Substitutions in an antibody Fv against the zebrafish caspase a pyrin domain

The starting design is an antibody Fv that sits across helices and loops of the pyrin domain of caspase a from Danio rerio.

Target sequence: HLQDALSNIGADNLRRFQSRLGDRKQEPRVRKSTIEKLKDEIDLVDLLVNTFTSDAVSVTVDILRGIKCNAVAE

Starting design: VH: EVQLVQSGAEVKKPGSSVKVSCKASGYTIRFEIISWVRQAPGQGLEWMGDIVIKTGGAYYAQKFQGRVTITADESTSTAYMELSSLRSEDTAVYYCARDNLALGAFDYWGQGTLVTVSS VL: NFMLTQPHSVSESPGKTVTISCTRSSGSIGENSVQWYQQRPGSAPTTVIYRNSNRPSGVPDRFSGSIDSSSNSASLTISGLKTEDEADYYCQSEDRSLYELVFGGGTKLTVL

The predicted pose of the binder on its target:
Amino acid sequence: HLQDALSNIGADNLRRFQSRLGDRKQEPRVRKSTIEKLKDEIDLVDLLVNTFTSDAVSVTVDILRGIKCNAVAE
Amino acid sequence: EVQLVQSGAEVKKPGSSVKVSCKASGYTIRFEIISWVRQAPGQGLEWMGDIVIKTGGAYYAQKFQGRVTITADESTSTAYMELSSLRSEDTAVYYCARDNLALGAFDYWGQGTLVTVSS
Amino acid sequence: NFMLTQPHSVSESPGKTVTISCTRSSGSIGENSVQWYQQRPGSAPTTVIYRNSNRPSGVPDRFSGSIDSSSNSASLTISGLKTEDEADYYCQSEDRSLYELVFGGGTKLTVL
Repeated sequence: HLQDALSNIGADNLRRFQSRLGDRKQEPRVRKSTIEKLKDEIDLVDLLVNTFTSDAVSVTVDILRGIKCNAVAE
Repeated sequence: EVQLVQSGAEVKKPGSSVKVSCKASGYTIRFEIISWVRQAPGQGLEWMGDIVIKTGGAYYAQKFQGRVTITADESTSTAYMELSSLRSEDTAVYYCARDNLALGAFDYWGQGTLVTVSS
Repeated sequence: NFMLTQPHSVSESPGKTVTISCTRSSGSIGENSVQWYQQRPGSAPTTVIYRNSNRPSGVPDRFSGSIDSSSNSASLTISGLKTEDEADYYCQSEDRSLYELVFGGGTKLTVL
């Protein structure tokens, strides 16, 4: 589950995840103001699913690998 | 079917406030974003701000900062926009619209609420 | 921040092709996606183009969108023009420096 994966990376890595998500240039893109309004990883999962739909898992994995959380990306 | 139903037209005096509601129905989305867009008579569209219904987090365009307040009631799937210190140039149709995150566009719009500000 | 400039009005005959431009005043048009909305008189807007060139379900393929980096503009093209296409058209993009959504001034399309 995406929620379990994002819960396990720790606060610093979650912040880095959110920063990389907001900096993506490839559509679909997430507005940085929306990311700043999230309260927890459940909200983040909902944002990812509603933005990327069937690609939500692959986008999440790509970002995790970009911040070097490769074990969680699996 | 998805519907955004807004409250009815209002006539207001300068200096007062107006609060327009926007009720979403016909779907369940855990992470819904509603924007407010206004249109003065014969004029174009102007984005005022948005809100994440689930969290209540709102963001306002700089032009309206300090006069607009956008709120939500998650239990009723209703967003509210309140504009204070009304002036005659605030006469407009006020729309709510759902931001479809996958499209990056507004896929559903409310019917609009005419607010007339006259002395 | 930036403005999106559209012609105030355009007109063309049924069956012909019209193009509505949307020029970004500063920064690159390609920086953020461009949406196009159609607003018929007395009605709320509806989406006809999203992410520069995609059509939502139900929008005829005679509606197309493009961007041109050399002129720093987006274009909405309507071919096979029908009288029902008579409407106001707005481009829209995001200003990510202000976290705001920006609309163009709108273009009134008249079908003569």

H: and L: mark heavy- and light-chain residues, numbered sequentially along each chain; unprefixed residues are the target's. The heavy chain reaches from basic R31 and K37 to the helix carrying D43, D46 and N50, while the light chain lies mainly along E27 to S33. Every structure and effect on binding here comes from computation, not experiment. Each mutant is built on the baseline, the best design so far.

The first mutant combines F to M at H:31, T to Q at H:55 and S to H at L:33. The phenylalanine rests against T34, L38, D46 and L47, the threonine meets K39, and the serine hydrogen-bonds to E27. Predicted affinity falls sharply. No reliable pose emerges, so contacts cannot explain the loss.

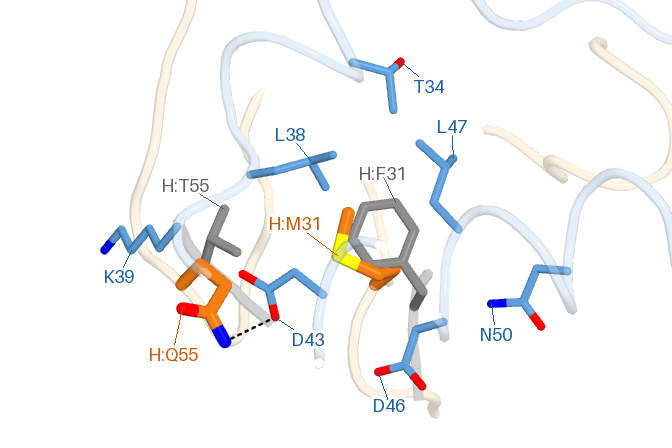
F to M at H:31 and T to Q at H:55 near L38, K39 and L47, with old side chains gray, new ones orange and target residues blue. Dashes in these pictures mark polar contacts in a single prediction; only those that persist from model to model count as bonds in the text.

Next come G to N at H:57, which grazes K37, and A to T at H:102, which hydrogen-bonds to N50 backbone to backbone. This mutant should bind slightly less tightly than the baseline. H:N57 bonds to the K37 backbone and H:T102 to that of N50, but the original main-chain pairing goes, perhaps outweighing the gains.

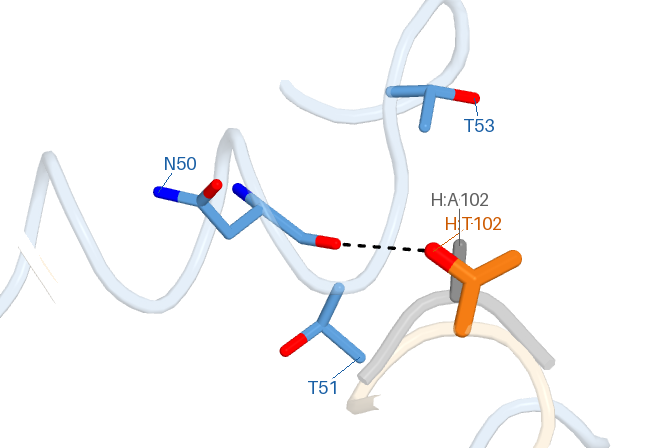
A to T at H:102, beside N50, T51 and T53.

I to S at H:29, which brushes N50, accompanies Y to D at L:99, which lies against K32 and S33. The pair is predicted to outperform the baseline by far, and both are kept. H:S29 remains peripheral, whereas L:D99 hydrogen-bonds along R31, K32 and S33. A small acid plausibly suits this basic stretch and its backbone amides, though neither substitution is tested alone.

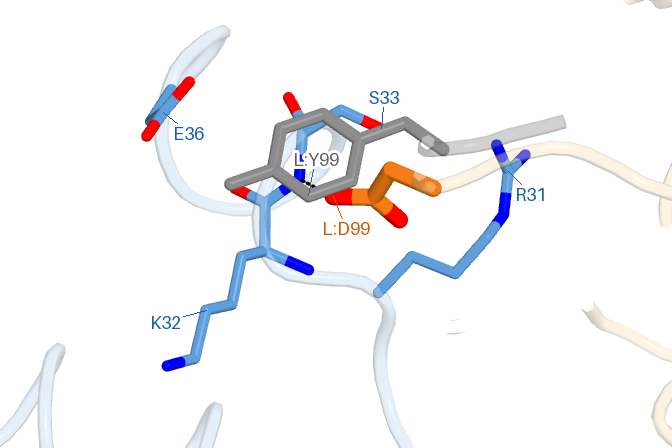
Y to D at L:99, beside R31, K32 and S33.

K to S at H:54, T to Y at H:55 and L to E at L:101 replace residues that respectively salt-bridge to D43 and D46, hydrogen-bond to K37 and K39, and touch R31. Much computed affinity is lost. L:E101 pairs with R31, but the lysine's bridges and threonine's hydrogen bonds disappear, probably the greater cost.

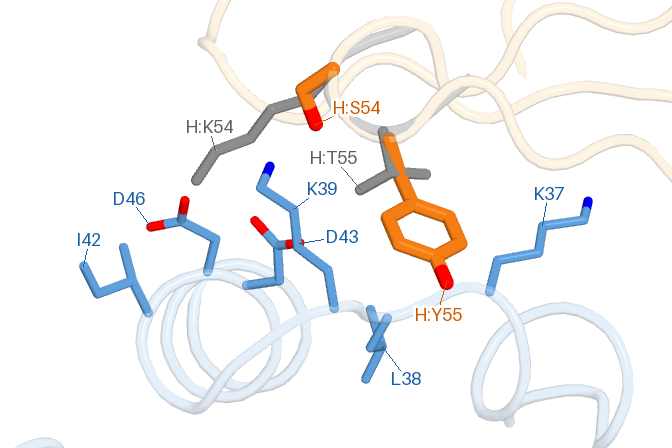
K to S at H:54 and T to Y at H:55, near K39, D43 and D46.

Another mutant takes I to N at H:33, V to Q at H:52 and R to Q at L:96. The originals skim T34, lean on K37, and contact G22 and R29, respectively. Binding should be far weaker. The glutamines find hydrogen bonds to T34 and R29, but K37 loses its bonds to H:D50 and H:T55, suggesting that its surroundings are disrupted.

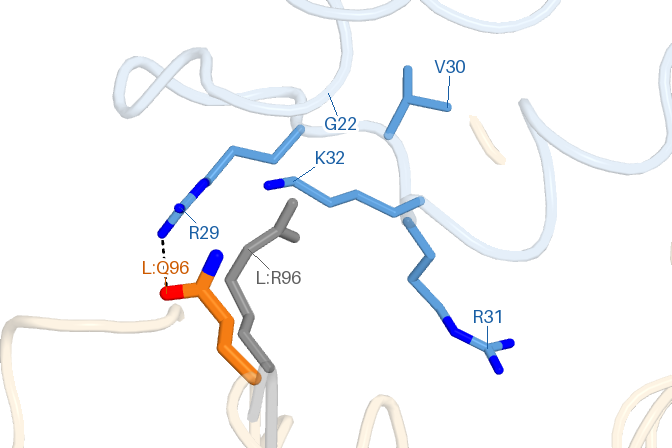
R to Q at L:96, near G22 and R29.

R to Q at L:96 recurs with D to W at H:50, whose carboxylate bridges R31 and K37. In the model, this pair underperforms the baseline. L:Q96 again bonds to R29, and the tryptophan covers S33, T34 and K37, but packing may be a poor exchange for charge pairing.

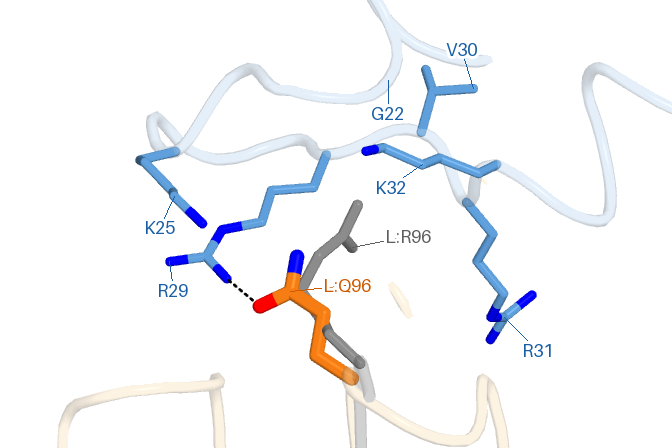
R to Q at L:96, with G22, R29 and R31.

D to E at H:50 lengthens that bridging acid, while N to S at L:32 shortens a hydrogen-bond partner of R29. Predicted affinity drops. The glutamate holds R31 but not K37, and the serine has no stable contact; either loss could be responsible.

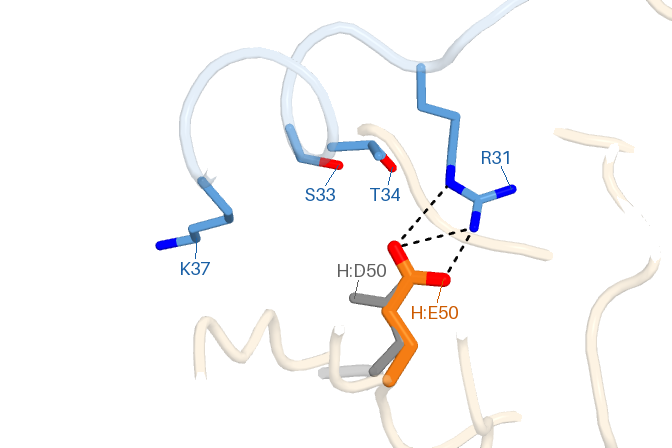
D to E at H:50, near R31 and K37.

A to S at H:58, at the edge of K37, joins E to L at L:94, against R31, and R to D at L:96, against G22 and R29. This mutant should bind slightly more tightly and becomes the baseline. L:D96 turns a like-charge encounter with R29 into a salt bridge, while L:L94 and now H:W47 flank R31. Either might help.

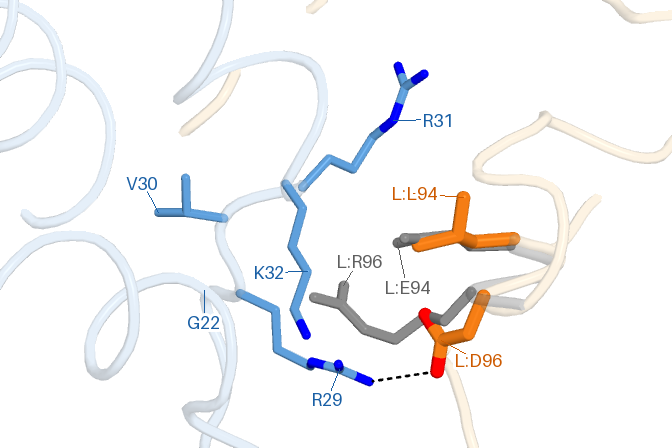
R to D at L:96 and E to L at L:94, near R29 and R31.

S to A at H:58, A to R at H:102 and L to R at L:94 alter residues facing K37, N50 and R31, respectively. The set is predicted to trail the baseline. H:R102 trades the N50 backbone bond for contact with T53, L:R94 brings positive charge near R29, and H:D50 releases K37, all plausible penalties.

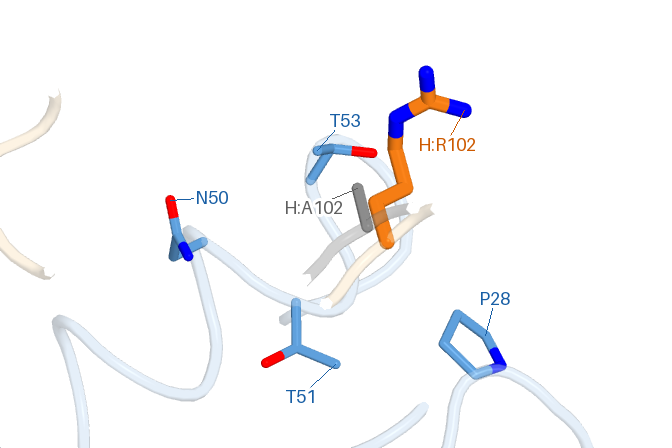
A to R at H:102, near N50 and T53.

S to A at H:58, still marginal to K37, now accompanies D to R at L:96, the salt-bridge partner of R29. Computed affinity is essentially unchanged, and the baseline stays. Like charges meet again at R29, so that bridge seems dispensable, and the retained L:L94 may explain the earlier small gain.

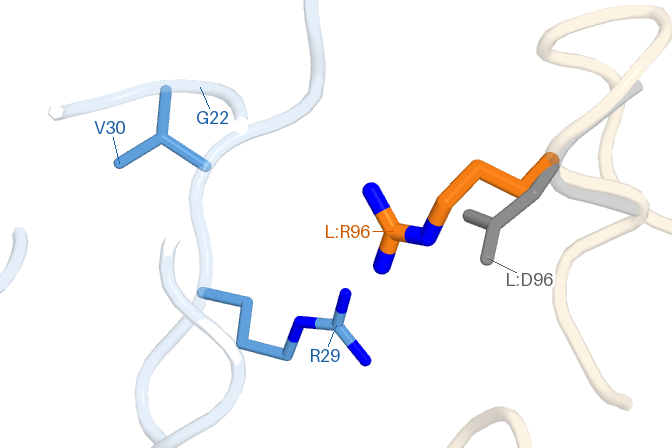
D to R at L:96, near G22 and R29.

K to N at H:54 replaces the partner of D43 and D46, A to I at H:102 that of N50, and S to N at L:33 a residue now scarcely reaching E27. Binding should be much weaker. L:N33 bonds to E27 and H:I102 touches T53, apparently too little to offset the lost salt bridges and backbone bond.

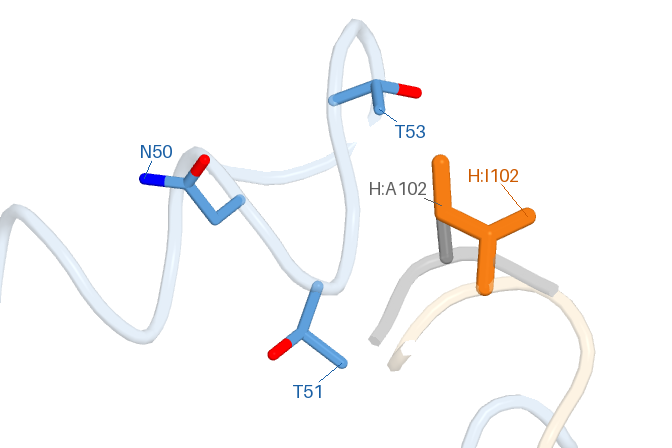
A to I at H:102, near N50 and T53.

V to L at H:52, which rests on K37, comes with S to A at H:58 and D to R at L:96, facing K37 and R29 as before. The set is predicted to beat the baseline, and all three carry forward. L:R96 reaches G22 and D23, but the two reversions were neutral by themselves, which points to the leucine. It presumably fits better along the aliphatic stem of K37.

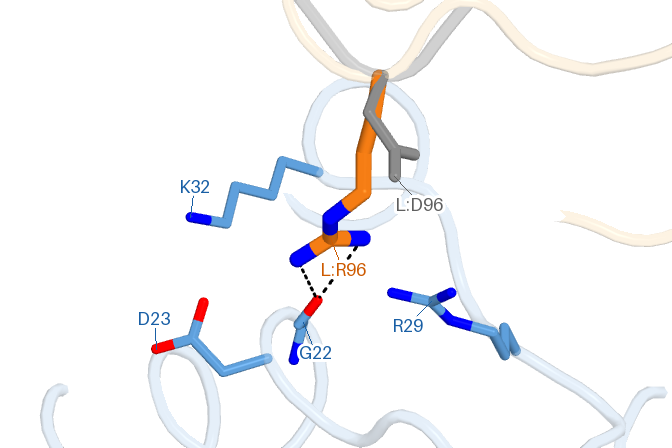
D to R at L:96, with G22, D23 and R29.

T to Y at H:55, L to A at L:94 and D to S at L:99 change a contact with K37 and K39, one with R31, and a polar network with R31 and S33. Predicted affinity drops steeply. The tyrosine loses the K37 hydrogen bond, the alanine hardly reaches R31, and the serine merely touches S33. A looser grip on R31 probably contributes.

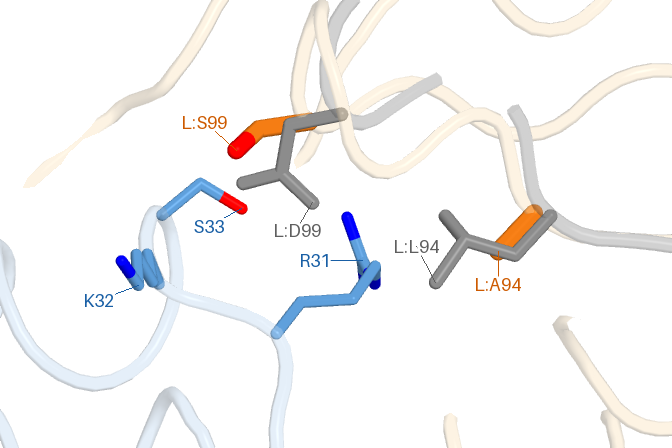
D to S at L:99 and L to A at L:94, near R31 and S33.

A to P at H:58, L to P at H:101 and A to R at H:102 replace residues that graze K37, cover N50 and T51, and bond to the N50 backbone. This mutant should bind less tightly. The prolines keep their predecessors' contacts, while the arginine settles on T51 and T53, so the missing backbone bond is again a suspect.

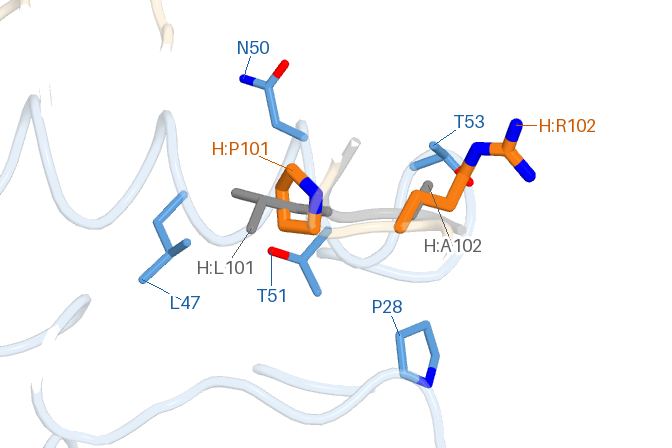
L to P at H:101 and A to R at H:102, near N50, T51 and T53.

D to E at H:50 and N to S at L:32 return with L to E at L:94, together altering contacts with R29, R31 and K37. The modelled set falls slightly short of the baseline. H:E50 now holds both R31 and K37, and L:E94 bridges to R31, perhaps cushioning the lost hydrogen bond to R29.

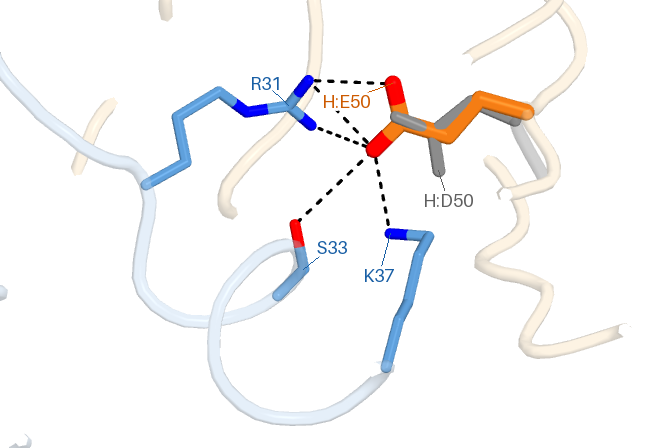
D to E at H:50, with R31, S33 and K37.

F to I at H:31 replaces the ring lying on L38, D46, L47 and N50, alongside D to E at H:50, between R31 and K37, and A to S at H:102, bonded to N50. Predicted affinity is lost. The glutamate keeps both bridges, but the isoleucine misses L38 and N50 and the serine loses the backbone bond, likely loosening this side of the interface.

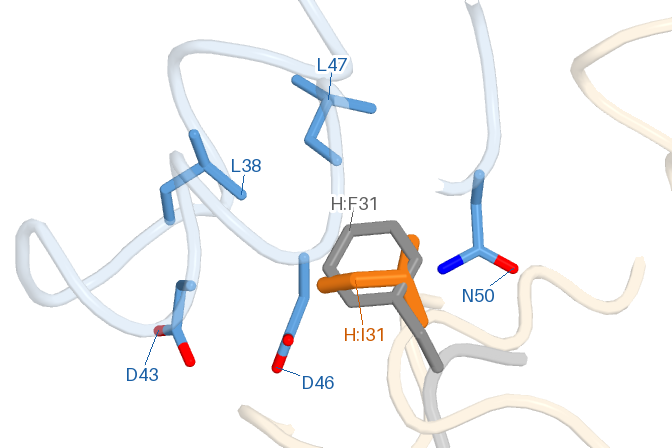
F to I at H:31, near L38, D46 and L47.

The best design overall carries I to S at H:29, V to L at H:52, E to L at L:94 and Y to D at L:99. Its interface is confidently modelled, and it is predicted to bind far more tightly than the start.

Final design: VH: EVQLVQSGAEVKKPGSSVKVSCKASGYTSRFEIISWVRQAPGQGLEWMGDILIKTGGAYYAQKFQGRVTITADESTSTAYMELSSLRSEDTAVYYCARDNLALGAFDYWGQGTLVTVSS VL: NFMLTQPHSVSESPGKTVTISCTRSSGSIGENSVQWYQQRPGSAPTTVIYRNSNRPSGVPDRFSGSIDSSSNSASLTISGLKTEDEADYYCQSLDRSLDELVFGGGTKLTVL

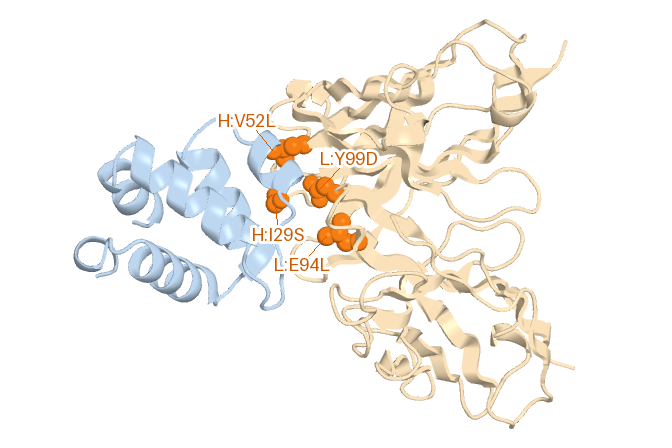
The final complex, with the target pale blue, the binder pale orange and side chains that differ from the start as orange spheres.

The predictions favor a binder that meets this target's long basic side chains with both charge and packing: aspartate at H:50 between R31 and K37, aspartate at L:99 along R31 to S33, and leucine at H:52 against K37. Leucine at L:94 is a milder preference, and L:96 accepts either arginine or aspartate. Along the helix, they favor lysine at H:54 for D43 and D46, phenylalanine at H:31 over L47 and nearby L38, and a small alanine at H:102 for backbone pairing with N50. Compact polar residues, H:T55 and L:N32, supply further hydrogen bonds.

The things to avoid, inferred from combined substitutions, are enlarging H:102, removing the charge at H:50, H:54 or L:99, and putting bulk at H:55. New contacts elsewhere are not predicted to repay those losses.